Scientist: The target site has a striking phenylalanine, on a loop just ahead of two prolines. The protein is an HxlR family transcriptional regulator from Amycolatopsis, or possibly one domain of it.

The target sequence: MTRPSSQEITAEDAERLRKLHDARQLFGGDWMTAILLALKSGPKHYTELLGMVGTLNHAAAANNWSGRPRVLHASVLTRTLKTMTADRLIIRDQEPGVFPPSVVYSLAPATREALDAMQPLADWVSRHPDIVDQARHRRRDDSDGARRSA

The starting 88-residue minibinder: MKLTKEQILNVLHEKLWELMDHIDDDDDDDDDDDDDDSIDSNIISFFSRFLKFLDRMRNSDHPAKSLFERRYEQFMELYEQFMELLKQ

Predicted starting complex, target first:
């Protein structure tokens, strides 16, 4: 069999797609970015995280896509932290034998790098408010139309 | 023993953490329209959702049925402590 032709440009695109899909799978959860941002400044206790993610969510809600801010419930935070720990995105540190428990979470070093890598996309959003605003309004108008026609 | 509301949240966090190894994603219903994020609302929502889940699982044929029964009893005990704090 001869060597593949220059048509293997699709192989490079496929590799890029796989990597971008992997990133979306790892970081695409509802609360992931807020948790990462809360941990950016250093280790946090569980109850600190709950409060900080709530504060970040409220601060960001003025431009949300759903029209209503979502509330982070403590049980959802616990499940999300367990997934992030199992994926090795964060480090869970619990002092054994201490009651009541007080668990501390911190970013794994590679995860801090990933959070920094997200900044250029956030910068793109800041530079193109017309695209984002139009898309957000269109989705809100579609949702309003659906409610009225029901 | 007297726990603060924050300490109760930490205990709830730990007990849920221990249980998550047995929970399928499909068994969890998080859809809640409550937009109150006070510490009391978080604790109440945690108890309401999780005890309903545990009660369903302990009455099922799940292989971890006895674990769910023990966790239900533990959460009910913690719930009584929280209700005493609300009476202050």
């Amino acid at each position: 069999m001869t060597r593949p032709s220059s048509q293997e440009i699709t192989a490079e695109d496929a590799e890029r797609l796989r990597k971008l899909h992997d990133a979306r799978q790892l970081f695409g959860g509802d609360w992931m970015t807020a948790i990462l941002l809360a941990l950016k400044s250093g280790p946090k206790h569980y109850t600190e995280l709950l409060g900080m993610v709530g504060t970040l969510n409220h601060a960001a809600a003025a431009n949300n896509w759903s029209g209503r801010p979502r509330v982070l419930h403590a049980s959802v935070l616990t499940r999300t932290l367990k997934t992030m720990t199992a994926d090795r995105l964060i480090i869970r540190d619990q002092e054994p034998g201490v009651f009541p428990p007080s668990v501390v979470y911190s970013l794994a070093p590679a995860t801090r790098e990933a959070l920094d890598a997200m900044q250029p996309l956030a910068d793109w959003v800041s530079r193109h408010p017309d695209i984002v605003d139009q898309a957000r309004h269109r989705r809100r108008d579609d949702s309003d139309g659906a409610r009225r026609s029901a | 023993m007297k726990l603060t509301k924050e300490q109760i949240l930490n205990v709830l966090h730990e007990k849920l953490w221990e249980l998550m190894d047995h929970i399928d994603d499909d068994d969890d219903d998080d859809d809640d329209d409550d937009d109150d994020d006070s510490i009391d609302s978080n604790i109440i929502s945690f108890f309401s959702r999780f005890l309903k889940f545990l009660d369903r699982m302990r009455n099922s044929d799940h292989p971890a049925k006895s674990l769910f029964e023990r966790r239900y009893e533990q959460f009910m005990e913690l719930y009584e402590q929280f209700m005493e704090l609300l009476k202050q």

Colleague: That is the target's Phe99. All structures and binding effects here are model predictions, and experiments could disagree.

Scientist: Evaluate the first round's binder edits, E6D, V11G and D24S: better, worse or equivalent?

Colleague: Better, as predicted, so this becomes the current lead. In helix 1, Val11 rests on the target's Phe99 and Pro101, whereas glycine only grazes Pro100 and Pro101. The pose shifts, and binder Asn10 gains hydrogen bonds to target Thr47 and the backbone of Tyr46 and Thr47. Removing bulk may allow that, though the edits are not separated. Position 6 still skims target Thr47, and position 24 makes no lasting contact.

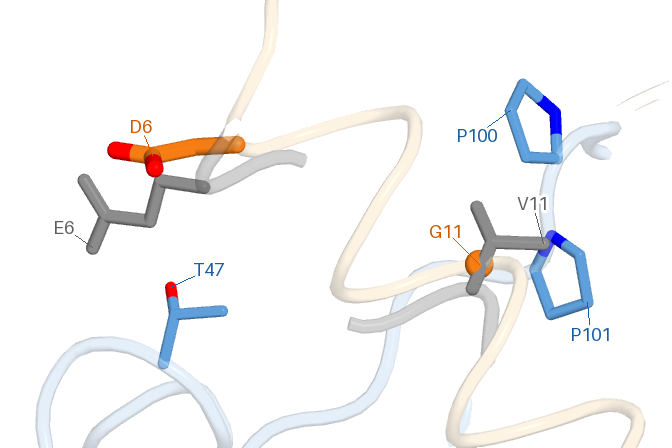
V11G and E6D near target Thr47, Pro100 and Pro101, with old side chains gray, new ones orange and target residues blue. Throughout, dashed lines are the polar contacts of just the one model drawn; the text counts only contacts that most of the models share.

Scientist: Should N10F, N42E and L78W be considered a gain-of-binding variant?

Colleague: No, predicted binding falls sharply, and no reliable pose emerges. Phenylalanine cannot make binder Asn10's side-chain hydrogen bonds. Glutamate puts a charge where Asn42, in helix 2, bonds to the target backbone at Leu72 and Ala74. Tryptophan may crowd target Phe99 and Pro100, where helix 3's Leu78 sits. Any could be responsible.

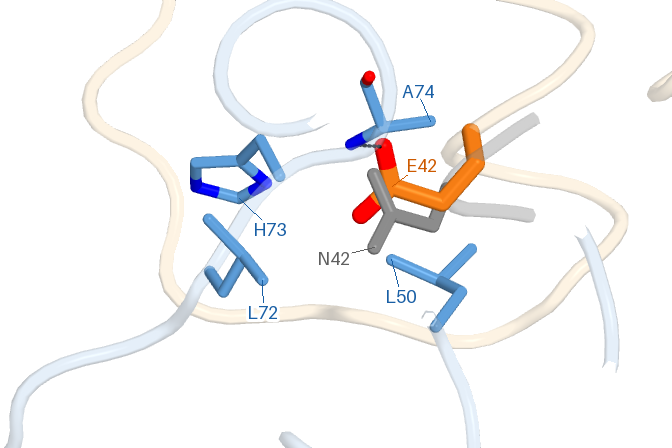
N42E beside target Leu72, His73 and Ala74.

Scientist: How do G11A, M20E and I43Q affect recognition of the target?

Colleague: Predicted recognition suffers badly, and the pose is too uncertain to read. In the current lead, Met20 lies against target Lys82 and Ile43 against target Leu50. Making both polar plausibly costs hydrophobic contact, even though glutamate could in principle pair with lysine. Alanine's part is unclear.

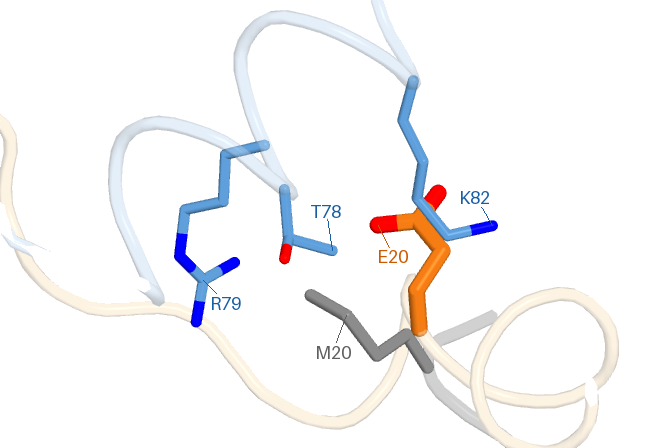
M20E overlaid on the earlier pose, by target Thr78, Arg79 and Lys82.

Scientist: Is M20L with D28W better, worse or equivalent?

Colleague: A better binder in the model, and both edits carry forward. Leu20, in helix 1, keeps methionine's contact with target Lys82 and adds Thr78, suggesting a fit against their nonpolar portions. Loop residue Trp28 only brushes target Arg79, as aspartate does. The gain comes despite binder Trp17 losing a backbone hydrogen bond to Lys82.

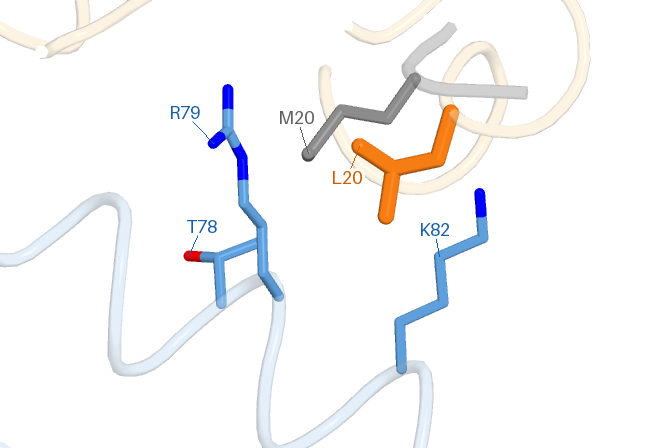
M20L among target Thr78, Arg79 and Lys82.

Scientist: Does L9I with D30F gain binding?

Colleague: Yes, it is predicted to, and it becomes the current lead. Ile9 leans on target Thr47 as leucine does. Loop residue Phe30 hydrogen-bonds to target Ser75 through the backbone, replacing aspartate's bond. Binder Asp31 also picks up Ser75, Asn42 bonds to target His73, and Asp6 settles onto Thr47. The benefit may come from these neighbours.

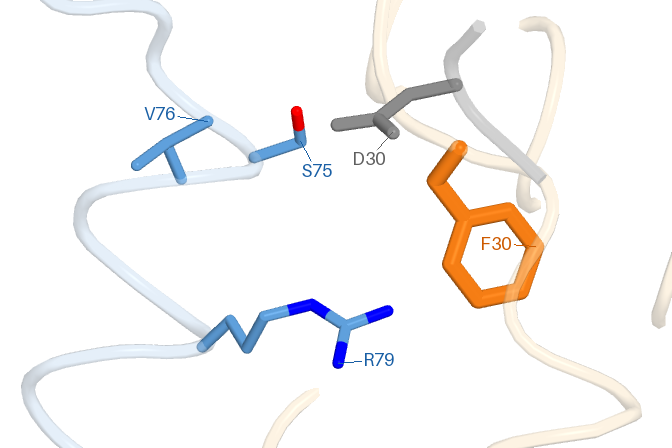
D30F near target Ser75, Val76 and Arg79.

Scientist: What happens to recognition with N42V and F46D?

Colleague: It is expected to be much poorer. Val42 touches target Val71 and His73 but loses asparagine's hydrogen bonds. Further along helix 2, Phe46 covers target Ala74, Ser75 and Thr78. Aspartate instead bonds to His73 and the nearby backbone, probably a poor trade for the ring. Binder Asn10 loses its hydrogen bonds too.

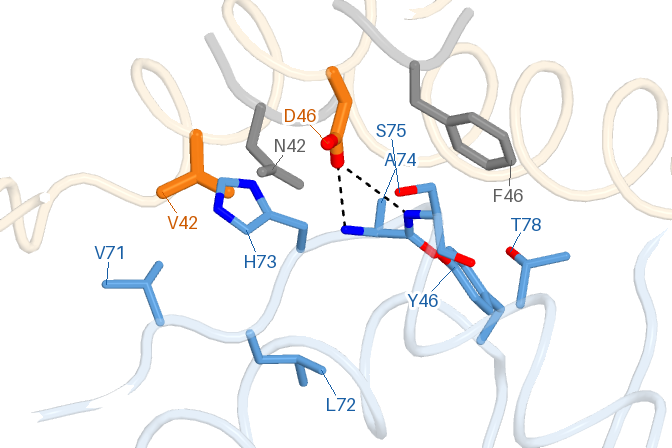
F46D and N42V along target Val71 to Ser75, with Tyr46 and Thr78.

Scientist: How would you rate D29E with N42V?

Colleague: A far worse binder, by prediction. Binder position 29 has no stable contact either way. Val42 merely skims target Leu72 and Ala74, and binder Asn10's bonds vanish again. With Phe46 retained this time, suspicion falls on losing Asn42's amide.

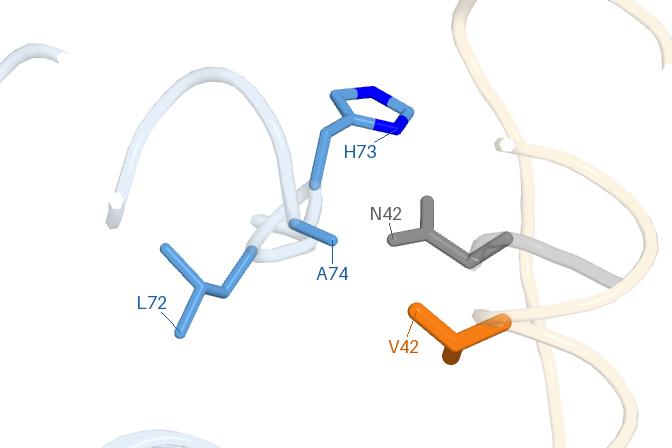
N42V beside target Leu72, His73 and Ala74.

Scientist: Is F46D with Y79R a gain-of-binding variant?

Colleague: No, it loses predicted binding. Binder position 79, in helix 3, stays clear of the target. Asp46 hydrogen-bonds to target His73, Ser75 and nearby backbone but gives up Thr78. The pose moves, and binder Asn10 loses its bonds to the target backbone. Extra polar contacts apparently do not replace the ring's coverage.

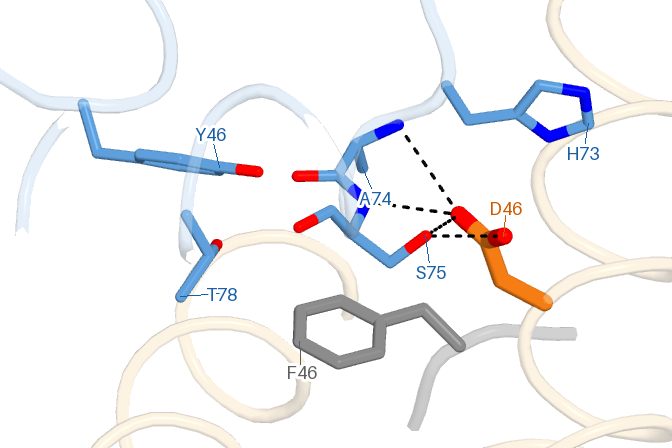
F46D with target Tyr46, His73, Ala74, Ser75 and Thr78.

Scientist: Help me understand the effect of L16M, D32Y and F46D on recognition.

Colleague: Modelled recognition drops steeply. Met16, in helix 1, reaches target Ser75 and Thr78, where leucine only grazes Thr78. But Tyr32 loses aspartate's faint contacts, Asp46 engages only target His73 and Ala74, and the binder's Trp28, Phe30 and Asp31 all release Ser75.

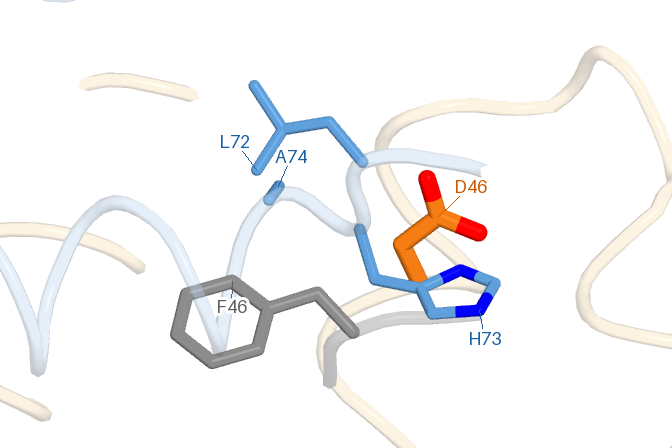
F46D near target Leu72, His73 and Ala74, with the old binder overlaid on the new pose.

Scientist: Evaluate E14Y with N42Y.

Colleague: A worse binder, according to the model. Glu14, in helix 1, forms a salt bridge with Arg92 on a target strand. Tyrosine keeps the contacts with Pro101 and Val103 and bonds to Gln94, but has no charge to offer. Tyr42 lies on target Val71 and His73 without asparagine's hydrogen bonds. Binder His13 also swaps target Thr78 for Tyr105.

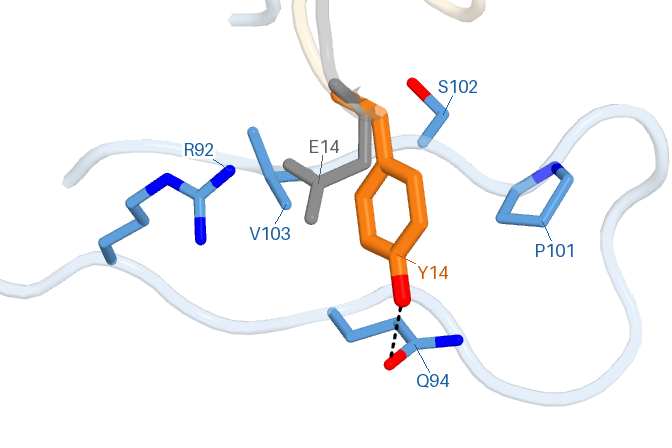
E14Y among target Arg92, Gln94, Pro101 and Val103.

Scientist: Would I39L with F46D count as a gain?

Colleague: No, the predicted loss is large. Leu39, in helix 2, meets target Leu50 more fully than isoleucine does. Yet Asp46 again trades contact with target Thr78 for hydrogen bonds around Ser75, and binder Asn10 loses its bonds. F46D never appears alone, but it fares poorly with each set of partners.

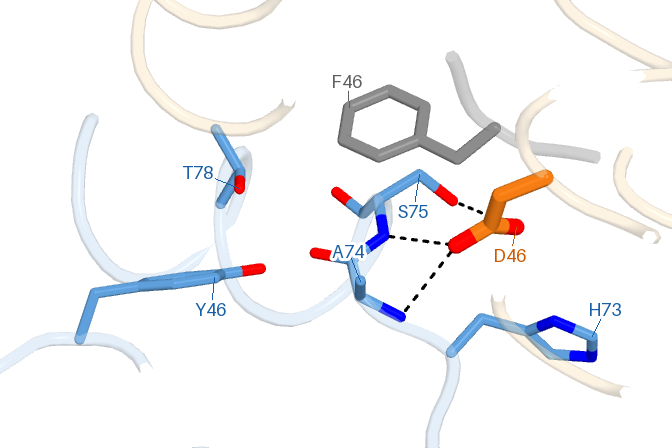
F46D facing target Ala74, Ser75 and Thr78.

Scientist: How well is the target recognised with D6E and D32S?

Colleague: Less well, the prediction says. Glu6 touches target Thr47 as aspartate does, and Ser32 makes a backbone hydrogen bond to target His73, which Asp32 only brushes. These contacts do not explain the decline.

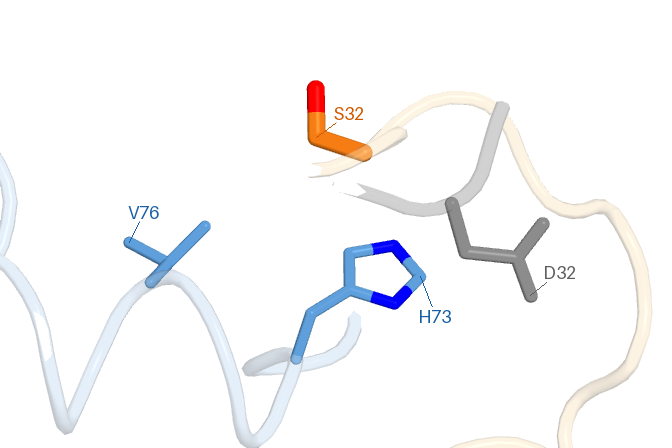
D32S near target His73 and Val76, with the old binder overlaid on the new pose.

Scientist: Are D6E, D31Q and D35S together better, worse or equivalent?

Colleague: Worse, as computed. Gln31 drops aspartate's hydrogen bond to target Ser75, and binder Phe30 loses its own. Ser35 gives up a faint contact with target Arg68, while Glu6 only skims Thr47. A loosened binder loop is one plausible cause.

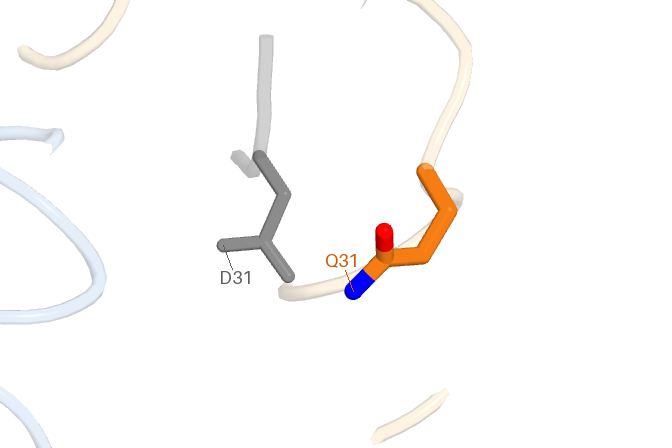
D31Q, with the old binder overlaid on the new pose and no target residue close enough to draw.

Scientist: Should H13Q with F46I be considered a gain of binding?

Colleague: No, expected binding falls a long way. In helix 1, Gln13 still contacts target Tyr46 and Thr78 but lacks histidine's hydrogen bond to Thr78. Ile46 keeps target Ala74 and Ser75 but no longer reaches Thr78. Both edits take something from that threonine, which may explain the loss.

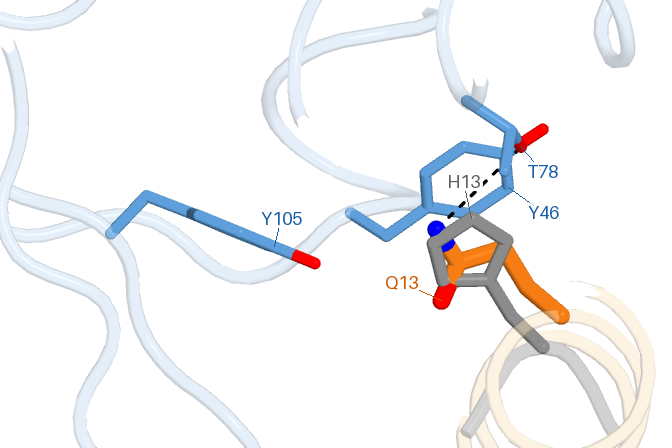
H13Q with target Tyr46, Thr78 and Tyr105.

Scientist: What do D6E, G11A and D35Y do to recognition?

Colleague: It suffers in the prediction. Tyr35 gains a hydrogen bond to target Asn57 and contacts with Val71 and His73, while Glu6 and Ala11 touch the same residues as before. However, binder Asn10 loses its hydrogen bonds. Alanine's methyl might nudge helix 1, though D6E is also shared with other weaker variants.

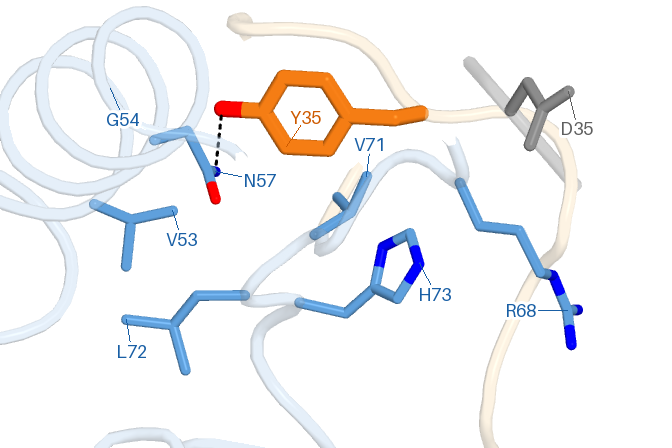
D35Y near target Asn57, Arg68, Val71 and His73.

Scientist: Evaluate I9P, E14M and D37V.

Colleague: Far worse by prediction, with no trustworthy pose. Proline probably disrupts helix 1 where Ile9 meets target Thr47, and methionine cannot keep Glu14's salt bridge to target Arg92. Loop residue Asp37 only grazes target Val71 in the current lead, so its replacement is harder to judge.

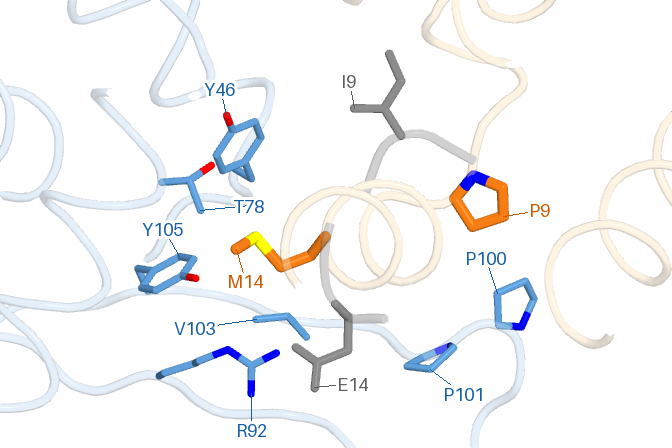
E14M and I9P, with target Tyr46, Thr78, Arg92, Pro101 and Val103.

Scientist: Which design is best overall?

Colleague: The one from round five, carrying E6D, L9I, V11G, M20L, D24S, D28W and D30F. It is predicted to bind far better than the start, with a confidently modelled interface.

Its sequence: MKLTKDQIINGLHEKLWELLDHISDDDWDFDDDDDDDSIDSNIISFFSRFLKFLDRMRNSDHPAKSLFERRYEQFMELYEQFMELLKQ

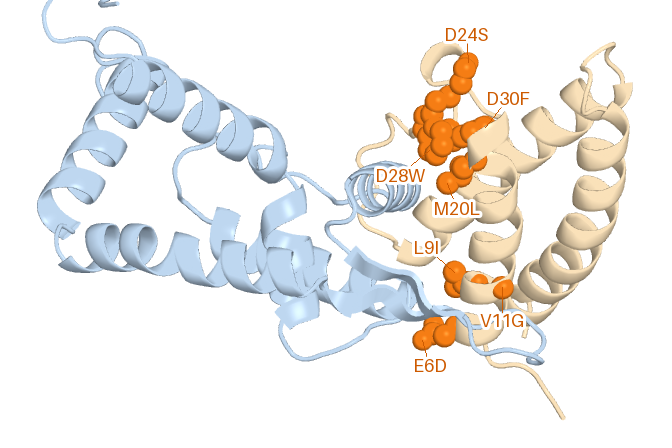
The final complex, target pale blue and binder pale orange, with side chains that differ from the start as orange spheres.

Scientist: So what does this target want from a binder?

Colleague: On helix 1, the predictions favor Asn10 bonding to target Tyr46 and Thr47, with glycine next door at 11. They favor His13 against target Thr78, an acid at 14 for Arg92, Trp17 across Leu81, Lys82, Thr85 and Arg92, and leucine at 20 against Lys82. In the binder's loop, Phe30's backbone and Asp31 hold target Ser75. Helix 2 does best with Asn42's amide at target His73 and Ala74, nonpolar Ile43 on Leu50, and Phe46's ring spanning Ala74, Ser75 and Thr78.

Since edits come in groups, these preferences are inferences. The predictions argue against charges at binder positions 20 and 46, proline in helix 1, and replacing Asn10, Glu14 or Asn42 with side chains that cannot keep their polar bonds.